Designing a minibinder against DNA-deoxyinosine glycosylase

Let us begin with a glutamine. It sits on a helix among leucines, a side chain able to give and accept hydrogen bonds in a largely oily neighbourhood. It belongs to our target, DNA-deoxyinosine glycosylase from Methanoregulaceae.

The target sequence is: MNQVPSREYGLSPVIGKDPWVLILGSFPSKMSLAANLYYANPRNHFWRIMQILLSLETSRATTENQEALTEHHIALWDVIASREFQVGAGDRDIKNPVYQDIPTFLRSYPTLRCVALNGGKAGECFRKITRSAPVPDRIVVQQLPSTSPANATSTFDQKLERWQTLLGFLVP

We start from this 64-residue minibinder: MTNKEFIDEAIKALDNEDAKDVIDKVAKRFPDYSKVVGFMYDLYEEGLTHLIKSALRFLRKLVR

The predicted pose of the binder on its target:
């Protein structure tokens, strides 16, 4: 007699009226779920990168910083809508993922110019989703190095040099 | 001087001029690129001056 595994559900998107850039991660960390804020782990480089790119006042995960992103025409979401909860495992082996309806989202926001994929897992999932539902031609897809503290292959400086390319999509 | 030539001279100037003075000249030349120029000032303030050449090369791709 098998137990049914519990499921973890991701965060609602952070999005304003007219997004130009959608940043997609894979699935929120435990800290992000607990805080109900994107990239809430203080060791995640995301908010420090955004602070330097956009001249934000702080590098903390806050409601105010999420709102500031929307004022810069940046939306936040994750590719995975839900997954099976697994005690003690890291996020490397996501079990039985259910994906967000990314293709409908991209069609619903015609102002989008860019999808920025935060990390390789986000990119892998995005390619699976869009294999049979192609990305509209107006949208450039950018693969970026993961901001997660688990990414030991890129220094902060290397991440910042790659993430700066978003500025090209934020010029009116 | 073309926009690209101006940026090439700014990149050279970083080898022997104060980086803030170079960024000030870039800001004056490119008022429509305030986000990219603002990023260069942020790099300067964060002690990431070695990345300013990379930001100038990126600006060079954006300008005509």
């Amino acid at each position: 007699m098998n137990q049914v595994p519990s499921r973890e559900y991701g965060l609602s998107p952070v999005i304003g009226k007219d997004p130009w850039v959608l940043i997609l991660g894979s699935f929120p960390s435990k800290m992000s779920l607990a805080a109900n804020l994107y990239y809430a782990n203080p060791r995640n480089h995301f908010w420090r990168i955004m602070q330097i790119l956009l001249s934000l006042e702080t590098s903390r995960a806050t409601t105010e910083n999420q709102e500031a992103l929307t004022e810069h025409h940046i939306a936040l979401w994750d590719v995975i809508a839900s997954r099976e909860f697994q005690v003690g495992a890291g996020d490397r082996d996501i079990k039985n993922p259910v994906y967000q309806d990314i293709p409908t989202f991209l069609r619903s926001y015609p102002t989008l110019r860019c999808v920025a994929l935060n990390g390789g897992k986000a990119g892998e999932c995005f390619r699976k989703i869009t294999r049979s539902a192609p990305v509209p031609d107006r949208i450039v897809v950018q693969q970026l190095p993961s901001t997660s503290p688990a990414n030991a292959t890129s220094t902060f400086d290397q991440k910042l040099e790659r993430w700066q390319t978003l500025l090209g999509f934020l010029v009116p | 001087m073309t926009n690209k030539e101006f940026i090439d001279e700014a990149i050279k100037a970083l080898d022997n001029e104060d980086a803030k003075d170079v960024i000030d000249k870039v800001a004056k030349r490119f008022p429509d690129y305030s986000k990219v120029v603002g990023f260069m000032y942020d790099l300067y303030e964060e002690g990431l001056t070695h990345l300013i050449k990379s930001a100038l090369r990126f600006l060079r791709k954006l300008v005509r």

Nothing here rests on a binding measurement; every structure and every effect is a prediction.

Our glutamine is the target's Q164. From the binder's third helix, F39 lies against it and the hydrophobic residues nearby. From the fourth helix, H50 forms a hydrogen bond with the target's D157, and S54 does the same with the target's E161 and Q164. Each round makes one or more substitutions in the working design, meaning the best so far, and is judged against it.

Round one is F58S, in the binder's fourth helix, where the phenylalanine rests on the target's T165, L167 and G168. Under F58S, the interface is predicted to become stronger. The serine gives up that packing for a hydrogen bond to the target's Q164, while the binder's K35 now reaches the target's H72, and the binder's L51 reaches the target's L160. Perhaps removing the ring lets the helices settle more comfortably. F58S enters the working design.

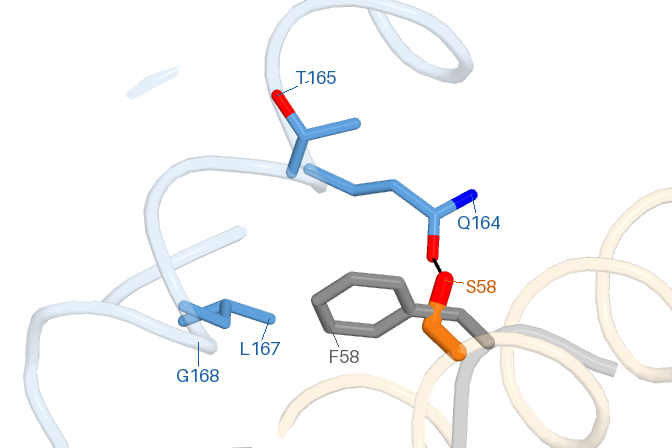
F58S beside the target's Q164, T165, L167 and G168, with the old side chain in gray, the new one in orange and target residues in blue. Throughout, dashed lines are the polar contacts of just the one model drawn; only those that persist from model to model count as bonds in the text.

Round two is T49K, at a position in the same helix that has no lasting contact with the target. In terms of predicted binding, T49K makes the binder inferior to the working design. The lysine finds no steady partner either, so the contacts do not explain the loss. We keep threonine.

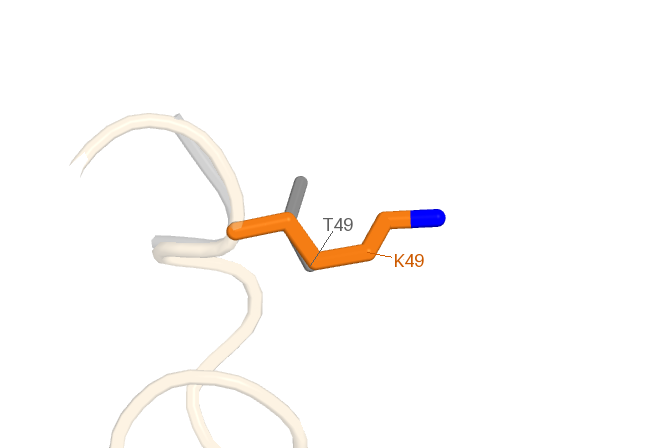
T49K, with no target residue near enough to be drawn.

Round three is L48Y+L62P. The binder's L48, in a loop, only grazes the target's I52, F156, D157 and L160, while its L62, in the fourth helix, sits against the target's G168. This variant is modelled as a far weaker binder than the working design, and it cannot be placed reliably on the target. Proline tends to disrupt helices, but this round alone cannot separate the two substitutions. Neither is kept.

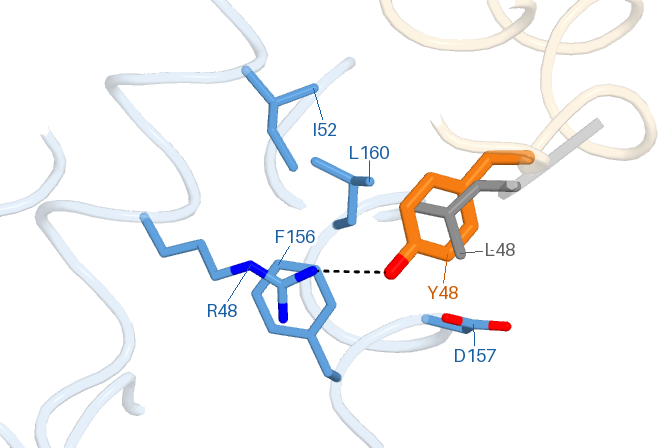
L48Y with the target's R48, I52, F156, D157 and L160.

Round four, L48Y+L62A, replaces the same leucines, the lightly engaged one in the loop and the one over the target's G168. Under this pair, the interface is expected to become much weaker. The tyrosine does lie against the target's F156, D157 and L160, and the binder's L51 picks up the target's E161. But the alanine holds on to nothing, and the binder's D42 loses its packing with the target's S55. Shortening L62 may be costly, or the tyrosine may fit awkwardly. Both leucines stay.

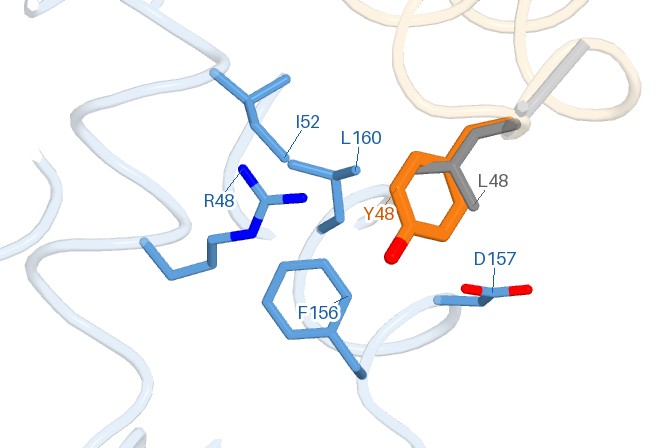
L48Y near the target's R48, I52, F156, D157 and L160.

Round five is F39M. Recall that this binder ring lies against the target's Q164, and also its I52, L53, L160 and L167. For binding the target, F39M is predicted to leave us far below the working design. No dependable arrangement of the complex emerges. Methionine is hydrophobic too, but a flexible chain probably cannot replace a broad, rigid ring here, and we set it aside.

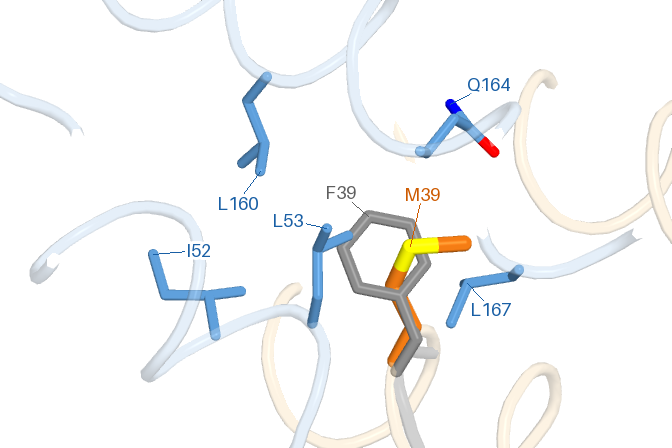
F39M, laid onto the earlier design's pose, among the target's I52, L53, L160, Q164 and L167.

Round six is E46A. In the working design, this third-helix glutamate forms a salt bridge with the target's R48 and touches the target's I52. The variant is computed to be a much weaker binder, and its position on the target is uncertain. Alanine has neither the charge nor the reach to pair with arginine, which is the likely reason. E46 stays.

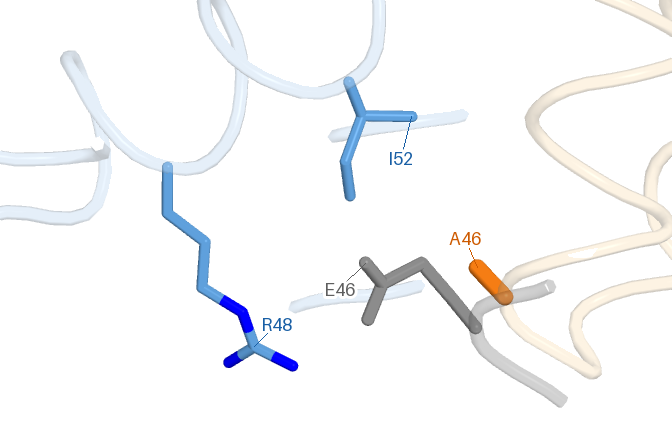
E46A with the target's R48 and I52.

Round seven is L51A, at a fourth-helix leucine that leans on the target's D157 and L160. Under L51A, the modelled interface becomes far weaker. We get no trustworthy pose to inspect, but a methyl group would plausibly leave a gap where leucine covered the target's helix. We keep leucine.

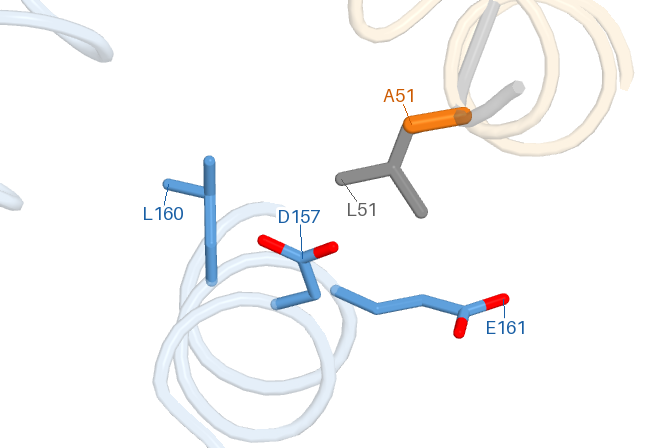
L51A, laid onto the earlier design's pose, beside the target's D157, L160 and E161.

Round eight is K35E. This third-helix lysine lies along the target's H72 and L170. In predicted binding, K35E makes the binder greatly inferior to the working design, with no clear way to dock. Glutamate both reverses the charge and shortens the hydrocarbon stretch available for packing, and either could matter. The lysine remains.

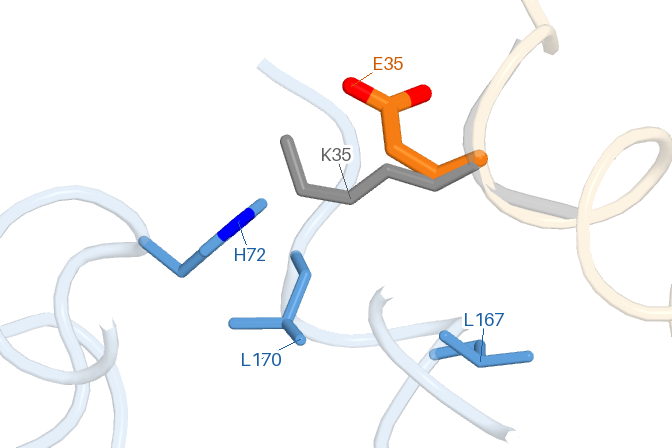
K35E, laid onto the earlier design's pose, with the target's H72, L167 and L170.

Round nine, F39L, returns to the binder's ring amid the target's I52, L53, L160, Q164 and L167. As a variant of the working design, F39L is expected to be a far weaker binder. Its placement is unresolved. Leucine is smaller than phenylalanine and is not flat, so it seems that oiliness without the matching shape is insufficient. We discard it.

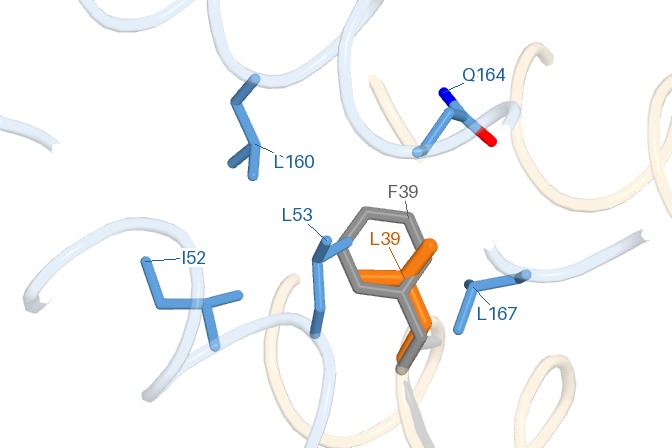
F39L, laid onto the earlier design's pose, among the target's I52, L53, L160, Q164 and L167.

Round ten is K35E+F39Y, changing both the lysine on the target's H72 and L170 and the ring in that hydrophobic patch. Under these substitutions, the interface is predicted to become much weaker, and no reliable complex results. Since K35E alone already does this, we learn little about tyrosine at the binder's position 39. Neither goes forward.

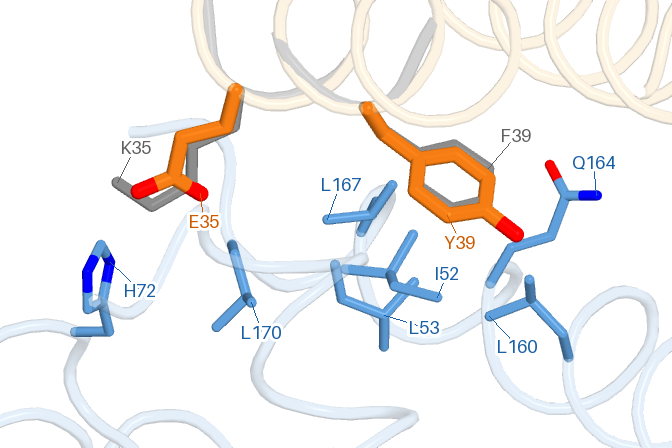
K35E+F39Y, laid onto the earlier design's pose, with the target's I52, L53, H72, L160, Q164, L167 and L170.

Round eleven is F39V, again at the ring that stretches from the target's I52 and L53 across to its L160, Q164 and L167. In terms of computed binding, F39V puts the binder far behind the working design. The model offers no firm pose. Valine is probably too short to span the patch, and it is also a poorer fit for helices. F39 stays.

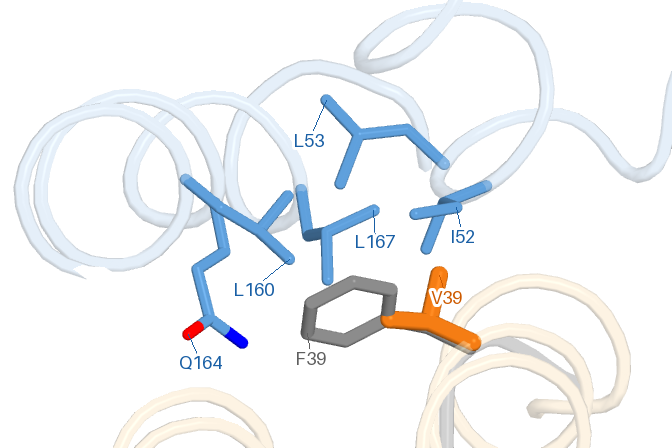
F39V among the target's I52, L53, L160, Q164 and L167.

Round twelve is V36W, at a third-helix valine that just brushes the target's L167. This variant is predicted to be a weaker binder. The tryptophan does press against L167, but the binder's S58 loses its hydrogen bond to the target's Q164. The added bulk may nudge the neighbouring helix, so that a local contact comes at a price elsewhere. We keep valine.

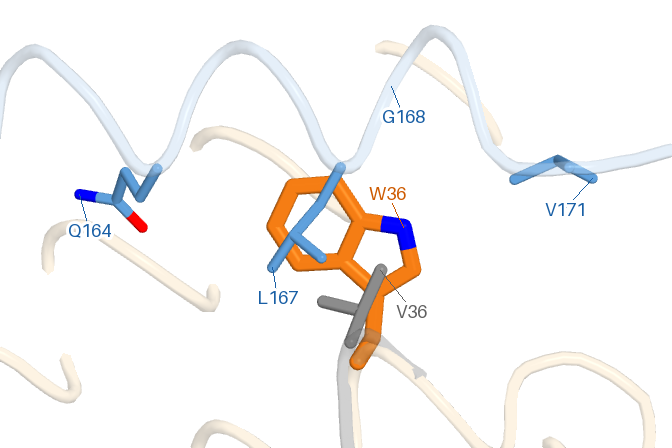
V36W with the target's Q164, L167, G168 and V171.

Round thirteen is A55L+S58F, both in the fourth helix. The alanine scarcely reaches the target's Q164, and the serine hydrogen-bonds to it. Under this pair, the interface is expected to become far weaker, and the binder has no well-defined seat. S58F undoes our earlier gain, yet the starting design docks with that phenylalanine, which suggests that the new leucine adds crowding near Q164. Both substitutions are dropped.

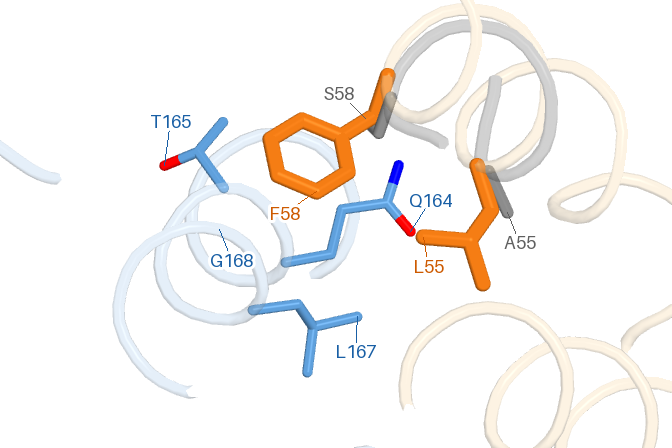
A55L+S58F with the target's Q164, T165, L167 and G168.

Round fourteen is D42R. This third-helix aspartate touches the target's I52 and S55, with a hydrogen bond to the serine. In terms of predicted binding, D42R makes the binder far superior to the working design. The arginine still lies against I52 and S55, and now hydrogen-bonds to the target's backbone at I52 and L53, although the binder's E46 slips off I52. Backbone carbonyls near the end of a helix often welcome a long, positively charged donor, and that may be what we see here. D42R joins F58S in the working design.

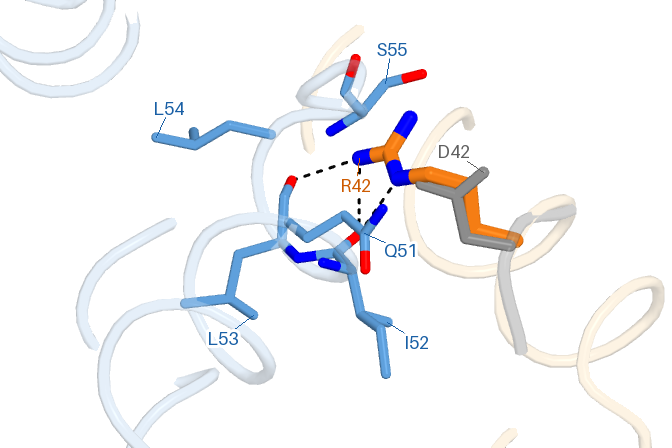
D42R with the target's Q51, I52, L53, L54 and S55.

Round fifteen is L48F+S58L. The loop leucine now skims the target's I52, D157 and L160, and the serine has its hydrogen bond to the target's Q164. This variant is modelled as a stronger binder than the working design. The phenylalanine settles onto the target's I52, F156, D157 and L160, while the new leucine trades the hydrogen bond for contact with the target's L167. Both add hydrophobic packing, a likely source of the gain, but we cannot credit either alone. We carry both forward.

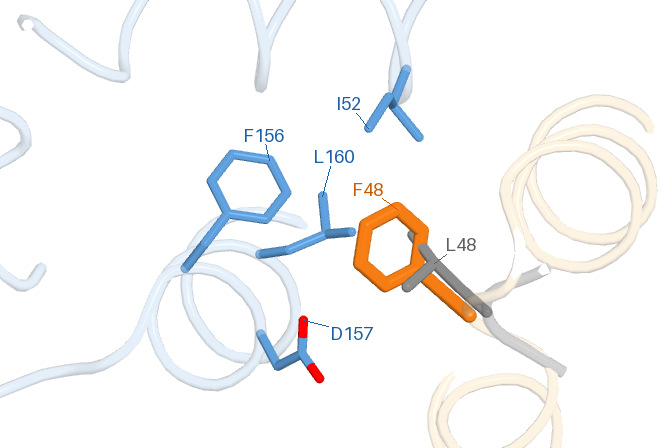
L48F with the target's I52, F156, D157 and L160.

Round sixteen tries V36W in this new setting, where the valine still makes only glancing contact with the target's L167. Under V36W, the computed interface becomes much weaker. The tryptophan again meets L167, but the binder's K35 leaves the target's L170 and the binder's F39 leaves the target's L160. As before, bulk here appears to displace useful contacts, and valine stays.

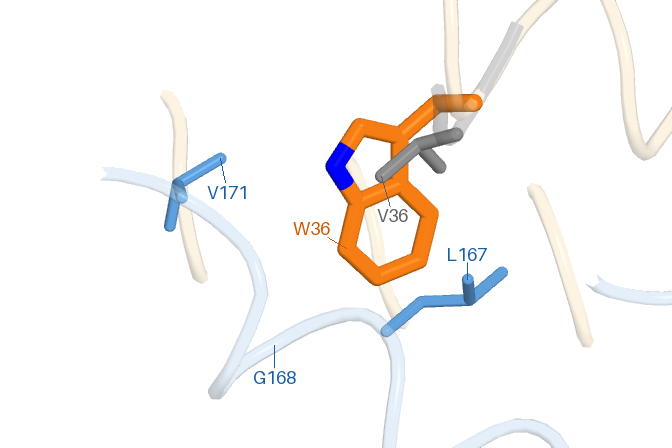
V36W with the target's L167, G168 and V171.

Round seventeen is R42Q. In the current working design the arginine rests on the target's I52 and S55, though its backbone hydrogen bonds no longer show. For binding the target, R42Q is expected to make the binder inferior. Glutamine touches the same residues, so the contacts alone give no explanation; the missing positive charge or shorter reach may be responsible. We retain arginine.

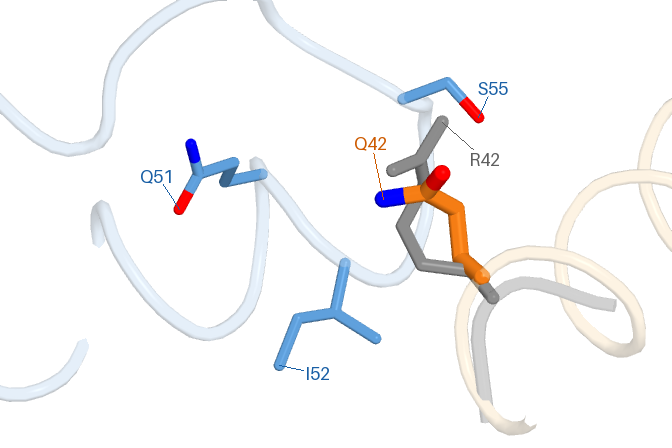
R42Q with the target's Q51, I52 and S55.

Round eighteen revisits F39V, with the ring still against the target's I52, L53, L160, Q164 and L167. The variant is predicted to be a far weaker binder. Of those residues, valine reaches only L53 and L167. The binder's F48 also parts from the target's I52, and the binder's S54 loses its hydrogen bond to the target's Q164. The ring seems to help seat its neighbours as well as itself, and we keep it.

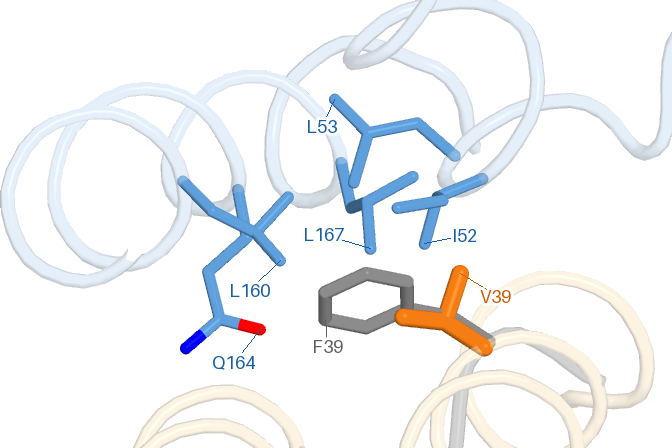
F39V with the target's I52, L53, L160, Q164 and L167.

Round nineteen is R42P, replacing the arginine that lies on the target's I52 and S55. Under R42P, the interface is predicted to become far weaker. Proline hardly reaches I52. The binder's L51 gains the target's D157, but the binder's F48, S54 and L58 lose their links to the target's I52, Q164 and L167, respectively. Such scattered losses suggest that proline distorts the third helix and shifts the whole binding face. R42 stays.

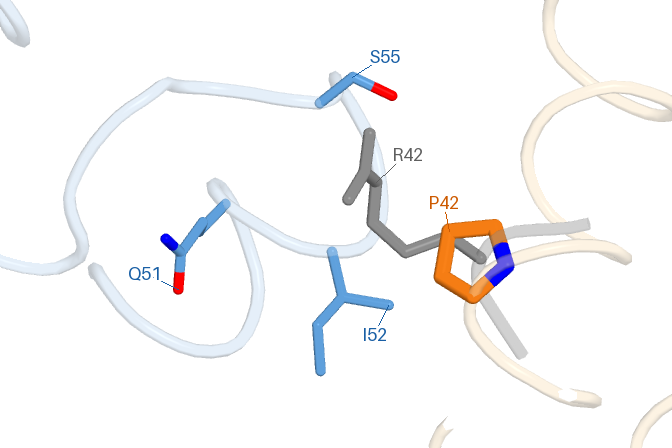
R42P with the target's Q51, I52 and S55.

The best design overall therefore carries D42R+L48F+F58L relative to the start, with position 58 having passed through serine. It is predicted to bind far better than the starting design, and its interface is modelled with confidence.

Its sequence is: MTNKEFIDEAIKALDNEDAKDVIDKVAKRFPDYSKVVGFMYRLYEEGFTHLIKSALRLLRKLVR

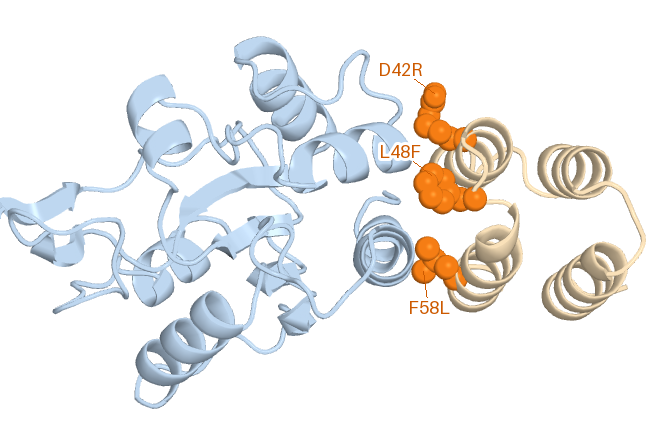
The whole final complex, with the target in pale blue, the binder in pale orange and the side chains that differ from the start as orange spheres.

So what does this target want? The predictions favor a phenylalanine at binder position 39, spanning the hydrophobic patch beside the target's Q164, supported by a leucine at binder position 51. Around that core they favor long charged side chains on the binder: lysine at 35 by the target's H72 and L170, arginine at 42 by the target's I52 and S55, and glutamate at 46 opposite the target's R48. They also favor the binder's F48 and L58 taken together, covering the target's F156 region and L167. The binder's H50 and S54 supply hydrogen bonds and its L62 covers the target's G168, though none of these is tested alone.

The predictions argue against replacing the binder's F39 with methionine, leucine or valine, trimming its E46 or L51 to alanine, or reversing the charge of its K35. They also disfavor tryptophan at binder position 36, lysine at 49, proline in the contacting helices and, less certainly, extra bulk at 55. Throughout, they favor new contacts that leave the central packing around that glutamine in place.